Fitting an antibody to an arginine-rich protein surface

Arginine presents a binder with two kinds of chemistry. Its tip carries a positive charge and donates hydrogen bonds, while its stalk offers carbon atoms to pack against. The site considered here, on an endonuclease/exonuclease/phosphatase domain-containing protein from Saponaria officinalis, mixes arginines with nonpolar residues across short helices and loops. A binder must repay the cost of stripping water from any charge it buries.

The target sequence is: MKVGVWNVRGMNGGIKQHEVVSFFQQNKLDIMGINESRIRRGNFCAVSRRRFSGFQIIHNYSDHPNGRLWAIWRRGDIQVQLLNSGSQWLHLQVVEDACSFLITFVYGLNDCNTPI

The starting antibody Fv is: VH: QVQLVQSGAEVKKPGASVKVSCKASGYTFTVNPIHWVRQAPGQGLEWMGTINDLLGTTNYAQKFQGRVSMTRDTSTSTVYMELSSLRYEDTAVYYCAREEQEGYDDPDDDETYYKFYWGQGTLVTVSS VL: QSVLTQPASVSGSPGQSITISCTGTSSDIGASDYISWYQQHPGKAPKLMIYEVSKRPSGVSSRFSGSKSGNTASLTISGLQAEDEADYYCFSDTSSYTSVFGGGTKLTVL

Folding the sequences together gives this model.
């Protein structure tokens, strides 16, 4: 099980989206957490269907409207269940073949604004 | 500047297959969908499906399920559409079209923009 | 798979405004924010005029505007000019993971 995390600090542009998908593929990740996507809830369906086609995505839009946390994996490779979520975490159960894992992706508050 | 160049016109017999290519130039790997759309003579535009040029994932219109296959070759920035079991009514101009999303990741400006590029079209004629 | 309903033709005089309607189901139009309009001149590939209901790509005249009410999307062309004479298609990237074009509308400028 290979797990990645990237604080992308926004990925509304196609170049960043490409870099995220390439990172996932080149590192042969099974699941990846994405922090600070900045993709508005209204844009989520278009981005997920068009830009991340073939991926499944769990997110915390019900806890925070700006999509601070996504968890992505390829459709059919693993089974993922959302157990709990909050404005700063996604708590997941991941099943791959006969193995089961618990993964929590966490986003910490940034108390100072870093230029992006 | 992105250009989409499609393969040349083809004449096929009923029951054959055709494979149309669509080569993108002016950029490399993106997660942009490539749409395939056809237009029979004197008819409207008909959506056939999409392929993601980096991921290779596809979505097909139900009408074409089982007859259409979309693939890509990332090394040449080329996508392909293959339509099998051709019929006379498959005579059409076949277009590839790519949408490209531009967006800002500035905390104060997160607007997005879509740019859309069409290939020149490929006439496929099905005749005996 | 359904086709979005457009009038077969519309006409107007230079300088007038015209509106082309595009009607579908709630899943094809009412619930979709991803509605586009394409202009196609004879022998040419289609050109994107409006996306996401009402947004214009760069290089498209502000004479073109889009809107949606209920299950009907509309393209409005103000200050009609001779070069606006073309076929116009609406397109929906539906909420059900499929996409669909309207039947097309021939605009004649008299």
């Amino acid at each position: 099980m290979k797990v990645g995390v990237w604080n992308v600090r926004g990925m509304n542009g196609g170049i960043k989206q490409h870099e995220v998908v390439s990172f996932f593929q080149q590192n042969k990740l099974d699941i990846m957490g994405i922090n600070e996507s900045r993709i508005r809830r209204g844009n989520f369906c278009a981005v997920s269907r068009r830009r991340f086609s073939g991926f499944q995505i769990i997110h915390n839009y019900s806890d925070h409207p700006n999509g601070r946390l996504w968890a992505i994996w390829r459709r059919g490779d693993i089974q993922v269940q959302l157990l709990n979520s909050g404005s700063q975490w996604l708590h997941l159960q991941v099943v791959e073949d006969a193995c089961s894992f618990l993964i929590t992706f966490v986003y910490g508050l940034n108390d100072c604004n870093t230029p992006i | 500047q992105v250009q989409l160049v499609q393969s040349g016109a083809e004449v096929k017999k009923p029951g054959a297959s055709v494979k149309v290519s669509c080569k993108a130039s002016g950029y490399t790997f993106t997660v942009n969908p490539i749409h395939w759309v056809r237009q029979a003579p004197g008819q409207g535009l008909e959506w056939m499906g999409t392929i993601n040029d980096l991921l290779g994932t596809t979505n097909y219109a139900q009408k074409f399920q089982g007859r259409v296959s979309m693939t890509r070759d990332t090394s040449t920035s080329t996508v392909y559409m293959e339509l099998s079991s051709l019929r006379y009514e498959d005579t059409a101009v076949y277009y590839c079209a790519r949408e490209e999303q531009e967006g800002y990741d500035d905390p104060d400006d997160d607007e997005t923009y879509y740019k859309f590029y069409w290939g020149q079209g490929t006439l496929v004629t099905v005749s005996s | 798979q359904s086709v979005l309903t457009q009038p077969a033709s519309v006409s107007g005089s230079p300088g007038q405004s015209i509106t082309i309607s595009c009607t579908g189901t709630s899943s094809d139009i009412g619930a979709s924010d991803y509605i586009s309009w394409y202009q196609q001149h004879p022998g040419k590939a289609p050109k994107l005029m409006i996306y996401e209901v009402s947004k214009r790509p760069s290089g498209v005249s502000s004479r073109f505007s889009g809107s949606k009410s209920g299950n009907t999307a509309s393209l409005t062309i103000s200050g009609l000019q001779a070069e606006d004479e073309a076929d116009y298609y609406c397109f929906s990237d539906t909420s059900s993971y499929t996409s669909v074009f309207g039947g097309g509308t021939k605009l004649t400028v008299l």

Antibody residues carry H: for the heavy chain or L: for the light chain and are numbered sequentially along each; residues without a prefix belong to the target. All structures here, and all judgments of whether binding improves, worsens or holds, come from computation rather than measurement. The starting design has no reliably modelled placement on the target.

With H:D105E + L:Y97F, predicted affinity falls. The first replacement lengthens an acidic side chain in CDR-H3, and the second removes a hydroxyl from CDR-L3. Neither this variant nor its parent docks convincingly, so contacts cannot explain the loss.

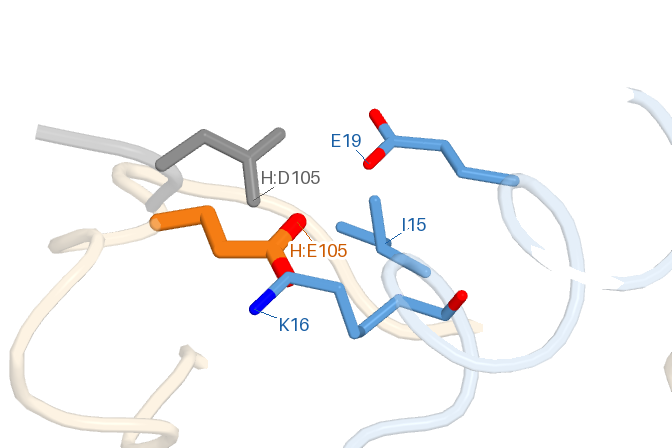
H:D105E near target Ile15, Lys16 and Glu19, with the old binder laid onto the new pose; in the close-ups, old side chains are gray, new ones orange and target residues blue. These views use one predicted model apiece and draw its polar contacts as dashes; a bond that most other predictions lack is treated as absent in the text.

H:E99D + H:D105T is also expected to hurt. Within CDR-H3, one acid is shortened and another gives way to a neutral, branched side chain. The binding mode remains uncertain, and the starting design is kept.

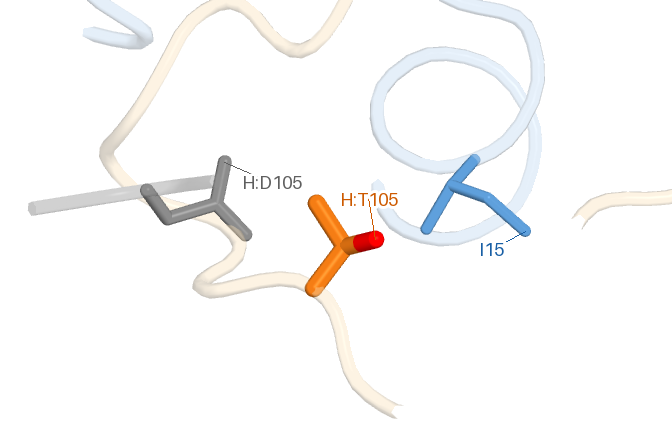
H:D105T near target Ile15, with the old binder laid onto the new pose.

L:S95T + L:Y97H leaves predicted affinity about the same. These CDR-L3 replacements add a methyl group and substitute a smaller aromatic ring. With no dependable pose and no clear gain, neither is carried forward.

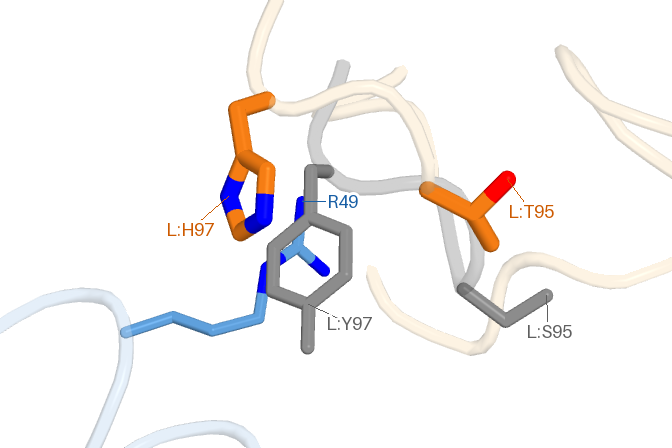
L:S95T and L:Y97H, shown with target Arg49.

The variant H:L54I + L:D93T is predicted to bind worse. Both new side chains, in CDR-H2 and CDR-L3, branch close to the backbone, and the second also removes a negative charge. The complex is too poorly defined to show which change matters.

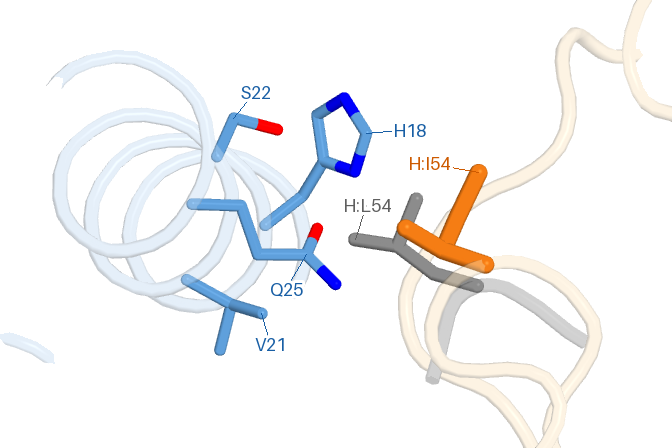
H:L54I, shown with target His18, Val21, Ser22 and Gln25.

For H:D105H + L:D93E, predicted affinity is lower. An imidazole replaces the CDR-H3 acid, while the CDR-L3 acid keeps its charge but grows longer. Again there are no trustworthy contacts to interpret.

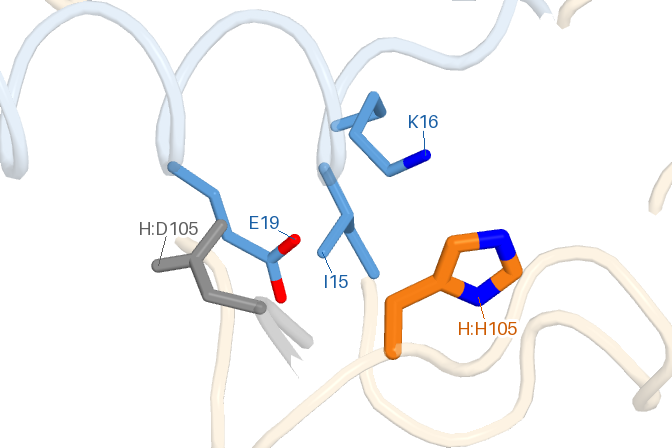
H:D105H near target Ile15, Lys16 and Glu19, with the old binder laid onto the new pose.

H:F29E + L:T94I is expected to hurt. It trades an aromatic ring in CDR-H1 for a carboxylate and makes a CDR-L3 position nonpolar. Extra negative charge might seem to suit a basic target, but this variant still finds no settled position.

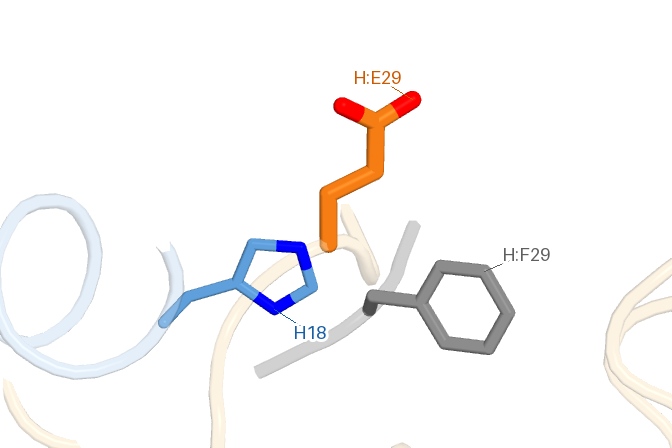
H:F29E, shown with target His18.

Predicted affinity falls with H:T57N + H:E102S. An amide replaces a threonine in CDR-H2, and a small hydroxyl replaces an acid in CDR-H3. The docking stays ambiguous, leaving the cause open.

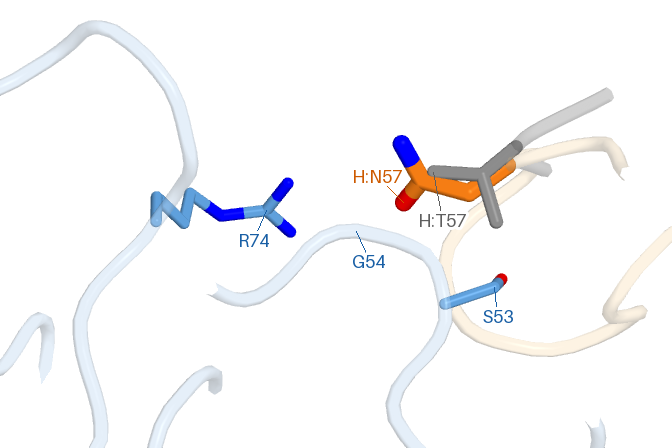
H:T57N, shown with target Ser53, Gly54 and Arg74.

H:P33D + H:F116L is predicted to bind worse. A rigid proline in CDR-H1 becomes an acid, and an aromatic residue in CDR-H3 becomes aliphatic. No credible interface emerges, so the starting design remains the best design so far.

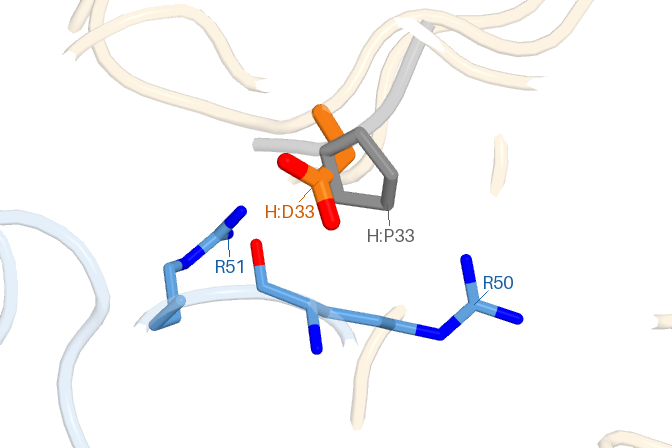
H:P33D, shown with target Arg50 and Arg51.

With H:P33L + L:D33L, predicted affinity rises. A defined pose now appears, in which H:Leu33 in CDR-H1 packs against Arg50 and L:Leu33 in CDR-L1 just grazes Gly42. Leucine can lie along an arginine without pairing with its charge, which may suit this spot better than the aspartate just tried, although the paired replacements prevent a firm assignment. Both are carried forward.

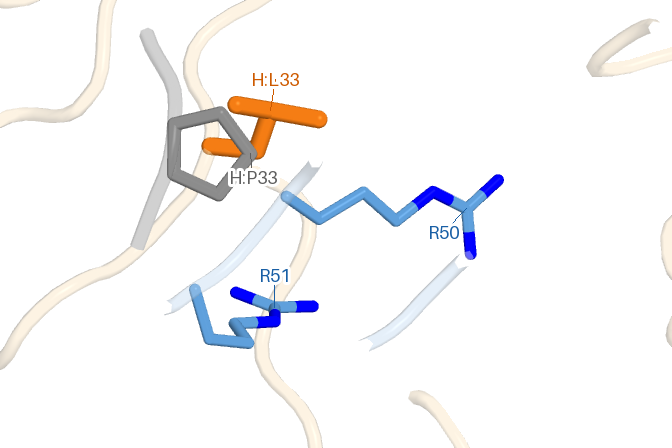
H:P33L, shown with target Arg50 and Arg51.

H:L54F + L:I35V is expected to help. In CDR-H2, H:Leu54 rested against His18, whereas H:Phe54 spans both His18 and Val21; H:Val31 also gains a contact with Gln17. A broad ring plausibly covers this helix face better than leucine or isoleucine. Position L:35 in CDR-L1 has no lasting contact before or after, though an indirect effect is possible. This becomes the best design so far.

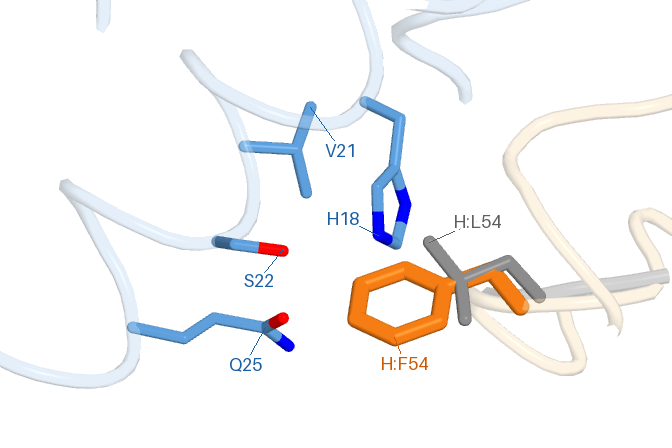
H:L54F, shown with target His18, Val21, Ser22 and Gln25.

Predicted affinity is higher again for H:L55P + H:F116M. H:Leu55 in CDR-H2 touched Val21, Phe52 and Phe55, but proline retains only Val21, and H:Val31 loses His18 and Val21. In exchange, H:Asn52 hydrogen-bonds to the backbone of Arg51, H:Asp53 forms a salt bridge with Arg51, and H:Phe29 reaches Ile15.

Proline restricts the backbone, so it may hold CDR-H2 in a shape that presents these polar groups well. Position H:116 makes no steady contact with either side chain. Both replacements are kept.

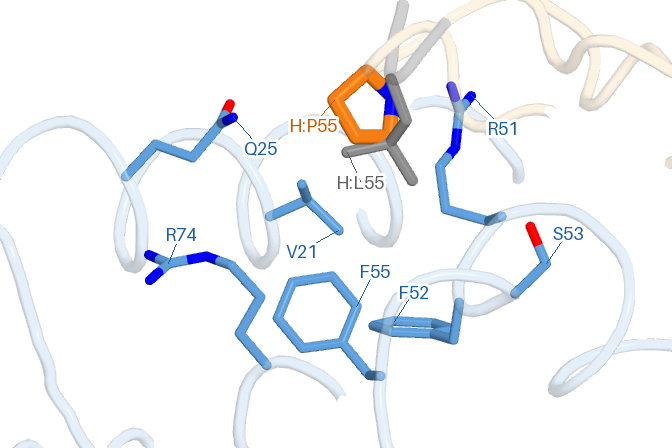
H:L55P, shown with target Val21, Gln25, Arg51, Phe52 and Phe55.

H:Y114R + L:D93N is predicted to bind worse. L:Asn93 still lies against Arg49 but cannot make the salt bridge that L:Asp93 did. In CDR-H3, H:Tyr114 only brushed Arg50, and its replacement brings a positive charge close to that arginine. Lost attraction and added repulsion are both plausible causes. New packing on Asn12, Arg40 and Arg51 is accompanied by lost contacts with Gly13, Gly14 and Ile15, and the variant is set aside.

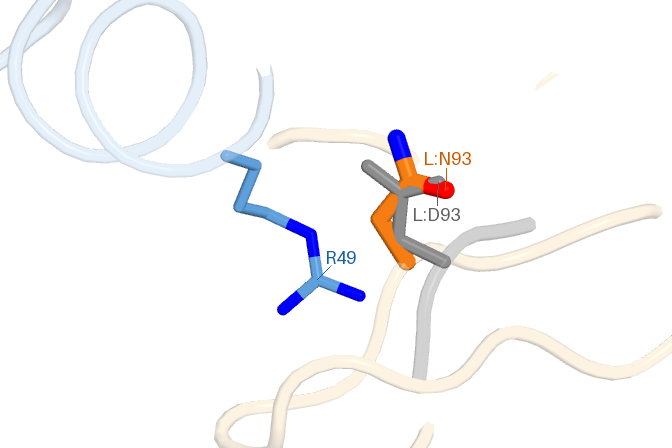
L:D93N, shown with target Arg49.

Predicted affinity rises with H:Q101T + L:D28N. H:Gln101 in CDR-H3 hydrogen-bonded to Arg50, while the shorter H:Thr101 packs against it. A compact side chain may fit better here, since an exposed hydrogen bond often gains little over bonding to water. Position L:28 in CDR-L1 stays out of steady contact, and L:Tyr34 loses its packing on Cys45, so the contacts explain the gain only partly. This is now the best design so far.

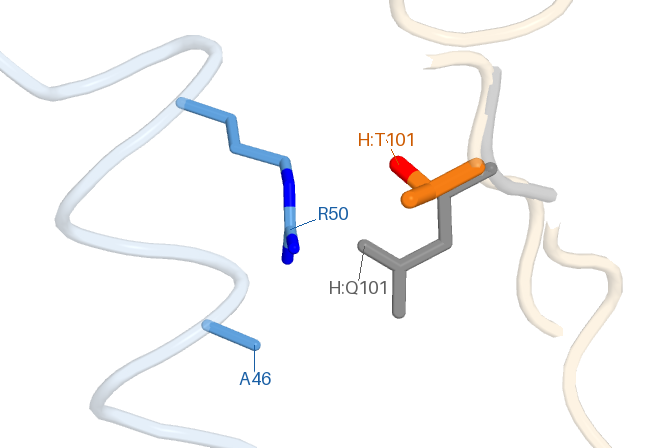
H:Q101T, shown with target Ala46 and Arg50.

With H:F29A + H:P55L, predicted affinity falls sharply. The ring that packed on Ile15 is cut back to a methyl group, and the proline that touched Val21 reverts to leucine. The model can no longer place the antibody reliably. Lost nonpolar contact and a looser CDR-H2 could each contribute.

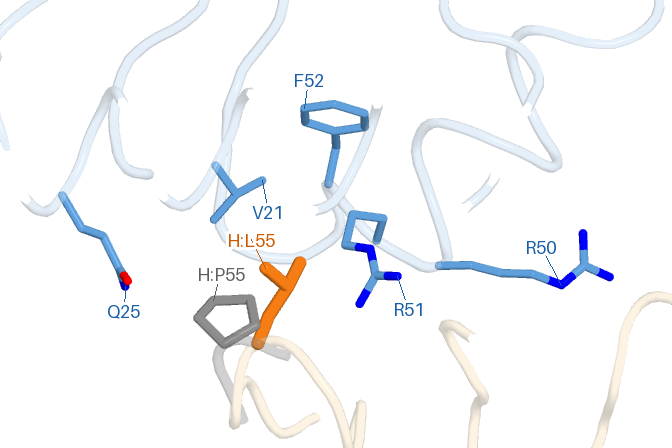
H:P55L near target Val21, Gln25, Arg50, Arg51 and Phe52, with the variant laid onto the earlier design's pose.

H:F54L + H:P55L is predicted to bind far worse. H:Phe54 covered His18, Val21 and Ser22 and made a backbone hydrogen bond to Arg51; leucine keeps only His18. H:Leu55 adds Phe55 to its Val21 contact, and H:Leu33, L:Tyr34 and L:Asp93 pick up contacts with Arg50. However, H:Asn52 and H:Asp53 release Arg51, and H:Phe29 leaves Ile15. The pattern supports the inference that phenylalanine and proline together organize CDR-H2 around Arg51.

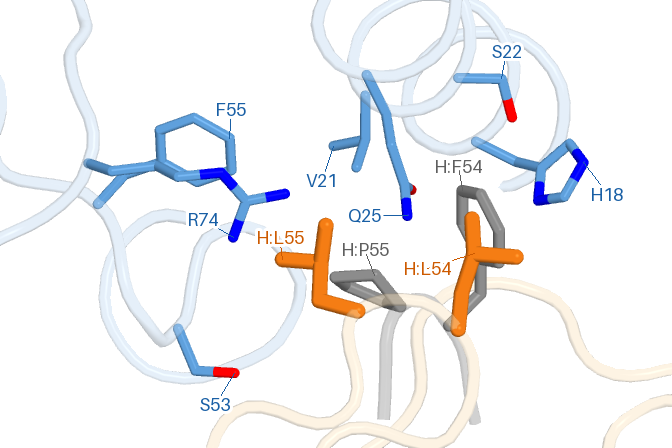
H:F54L and H:P55L, shown with target His18, Val21, Ser22, Gln25 and Phe55.

Predicted affinity is lower for H:T101N + L:T94R. H:Asn101 keeps the packing on Arg50 and adds a hydrogen bond. H:Glu99 gains a salt bridge with Arg49, and L:Tyr97 a hydrogen bond to the backbone of Phe55. Yet the backbone hydrogen bond from L:Thr94 to Arg49 disappears, and L:Arg94 finds no steady partner. That loss, or added positive charge facing a basic surface, may outweigh the gains, so neither replacement is retained.

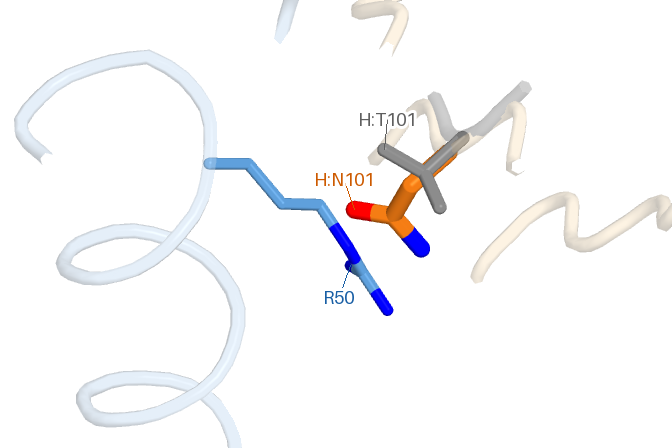
H:T101N, shown with target Arg50.

H:D53S + H:D108S is expected to hurt badly. Serine cannot maintain the salt bridge from H:Asp53 to Arg51 and loses steady contact altogether. The hydrogen bonds from H:Asn52 to the Arg51 backbone and from the L:Thr94 backbone to Arg49 also go, while H:Leu33 gains packing on Arg50 and L:Ser99 bonds to Arg49. Position H:108 in CDR-H3 has no steady contact either way, making the broken salt bridge the likelier cause, though reduced overall negative charge may also matter.

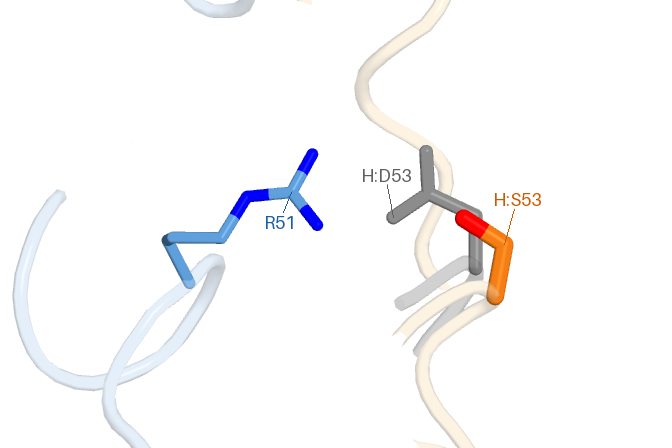
H:D53S, shown with target Arg51.

The best design overall carries H:P33L + H:L54F + H:L55P + H:Q101T + H:F116M + L:D28N + L:D33L + L:I35V. It is predicted to bind far better than the start, with a confidently modelled interface.

Its sequence is: VH: QVQLVQSGAEVKKPGASVKVSCKASGYTFTVNLIHWVRQAPGQGLEWMGTINDFPGTTNYAQKFQGRVSMTRDTSTSTVYMELSSLRYEDTAVYYCAREETEGYDDPDDDETYYKMYWGQGTLVTVSS VL: QSVLTQPASVSGSPGQSITISCTGTSSNIGASLYVSWYQQHPGKAPKLMIYEVSKRPSGVSSRFSGSKSGNTASLTISGLQAEDEADYYCFSDTSSYTSVFGGGTKLTVL

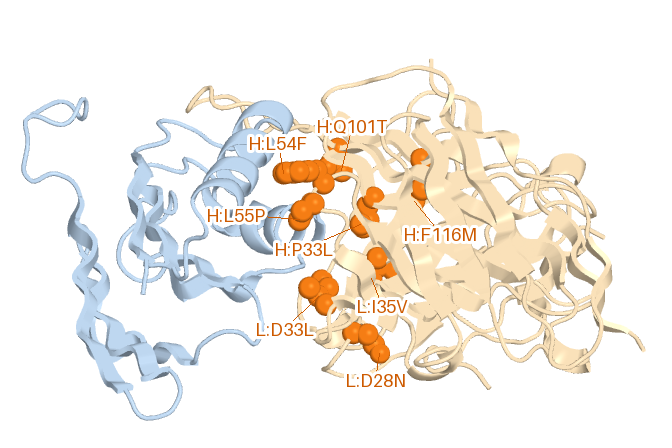
The whole final complex, with the target pale blue, the binder pale orange and side chains that differ from the start as orange spheres.

The predictions favor a binder that gives each of three consecutive target arginines an acidic partner: L:Asp93 for Arg49, H:Glu99 for Arg50 and H:Asp53 for Arg51. Around these, they favor packing from H:Thr101 on Arg50, L:Tyr97 on Arg49 and H:Val31 on Arg51. Hydrogen bonds complete the arrangement, from H:Asn52 to the backbone of Arg50 and Arg51, and from the backbone of L:Thr94 and L:Thr98 to Arg49.

On the helix running from Ile15 to Ser22, the preferred partners are aromatic rings at H:29 and H:54, with proline at H:55. Elsewhere, H:Glu102, H:Gly103 and H:Asp105 supply hydrogen bonds to the stretch from Met11 to Gly14, largely to its backbone, and L:Leu33 packs on Cys45.

The predictions argue against neutralizing the bridging acids, adding positive charge near the arginines, or returning leucine to H:54 and H:55. Even conservative changes to the acids appear in variants predicted to bind worse, so reach may matter as well as charge. Because every replacement was tested with a partner, these preferences are inferences about groups of residues, and they favor preserving the network around Arg49 to Arg51 over simply adding contacts.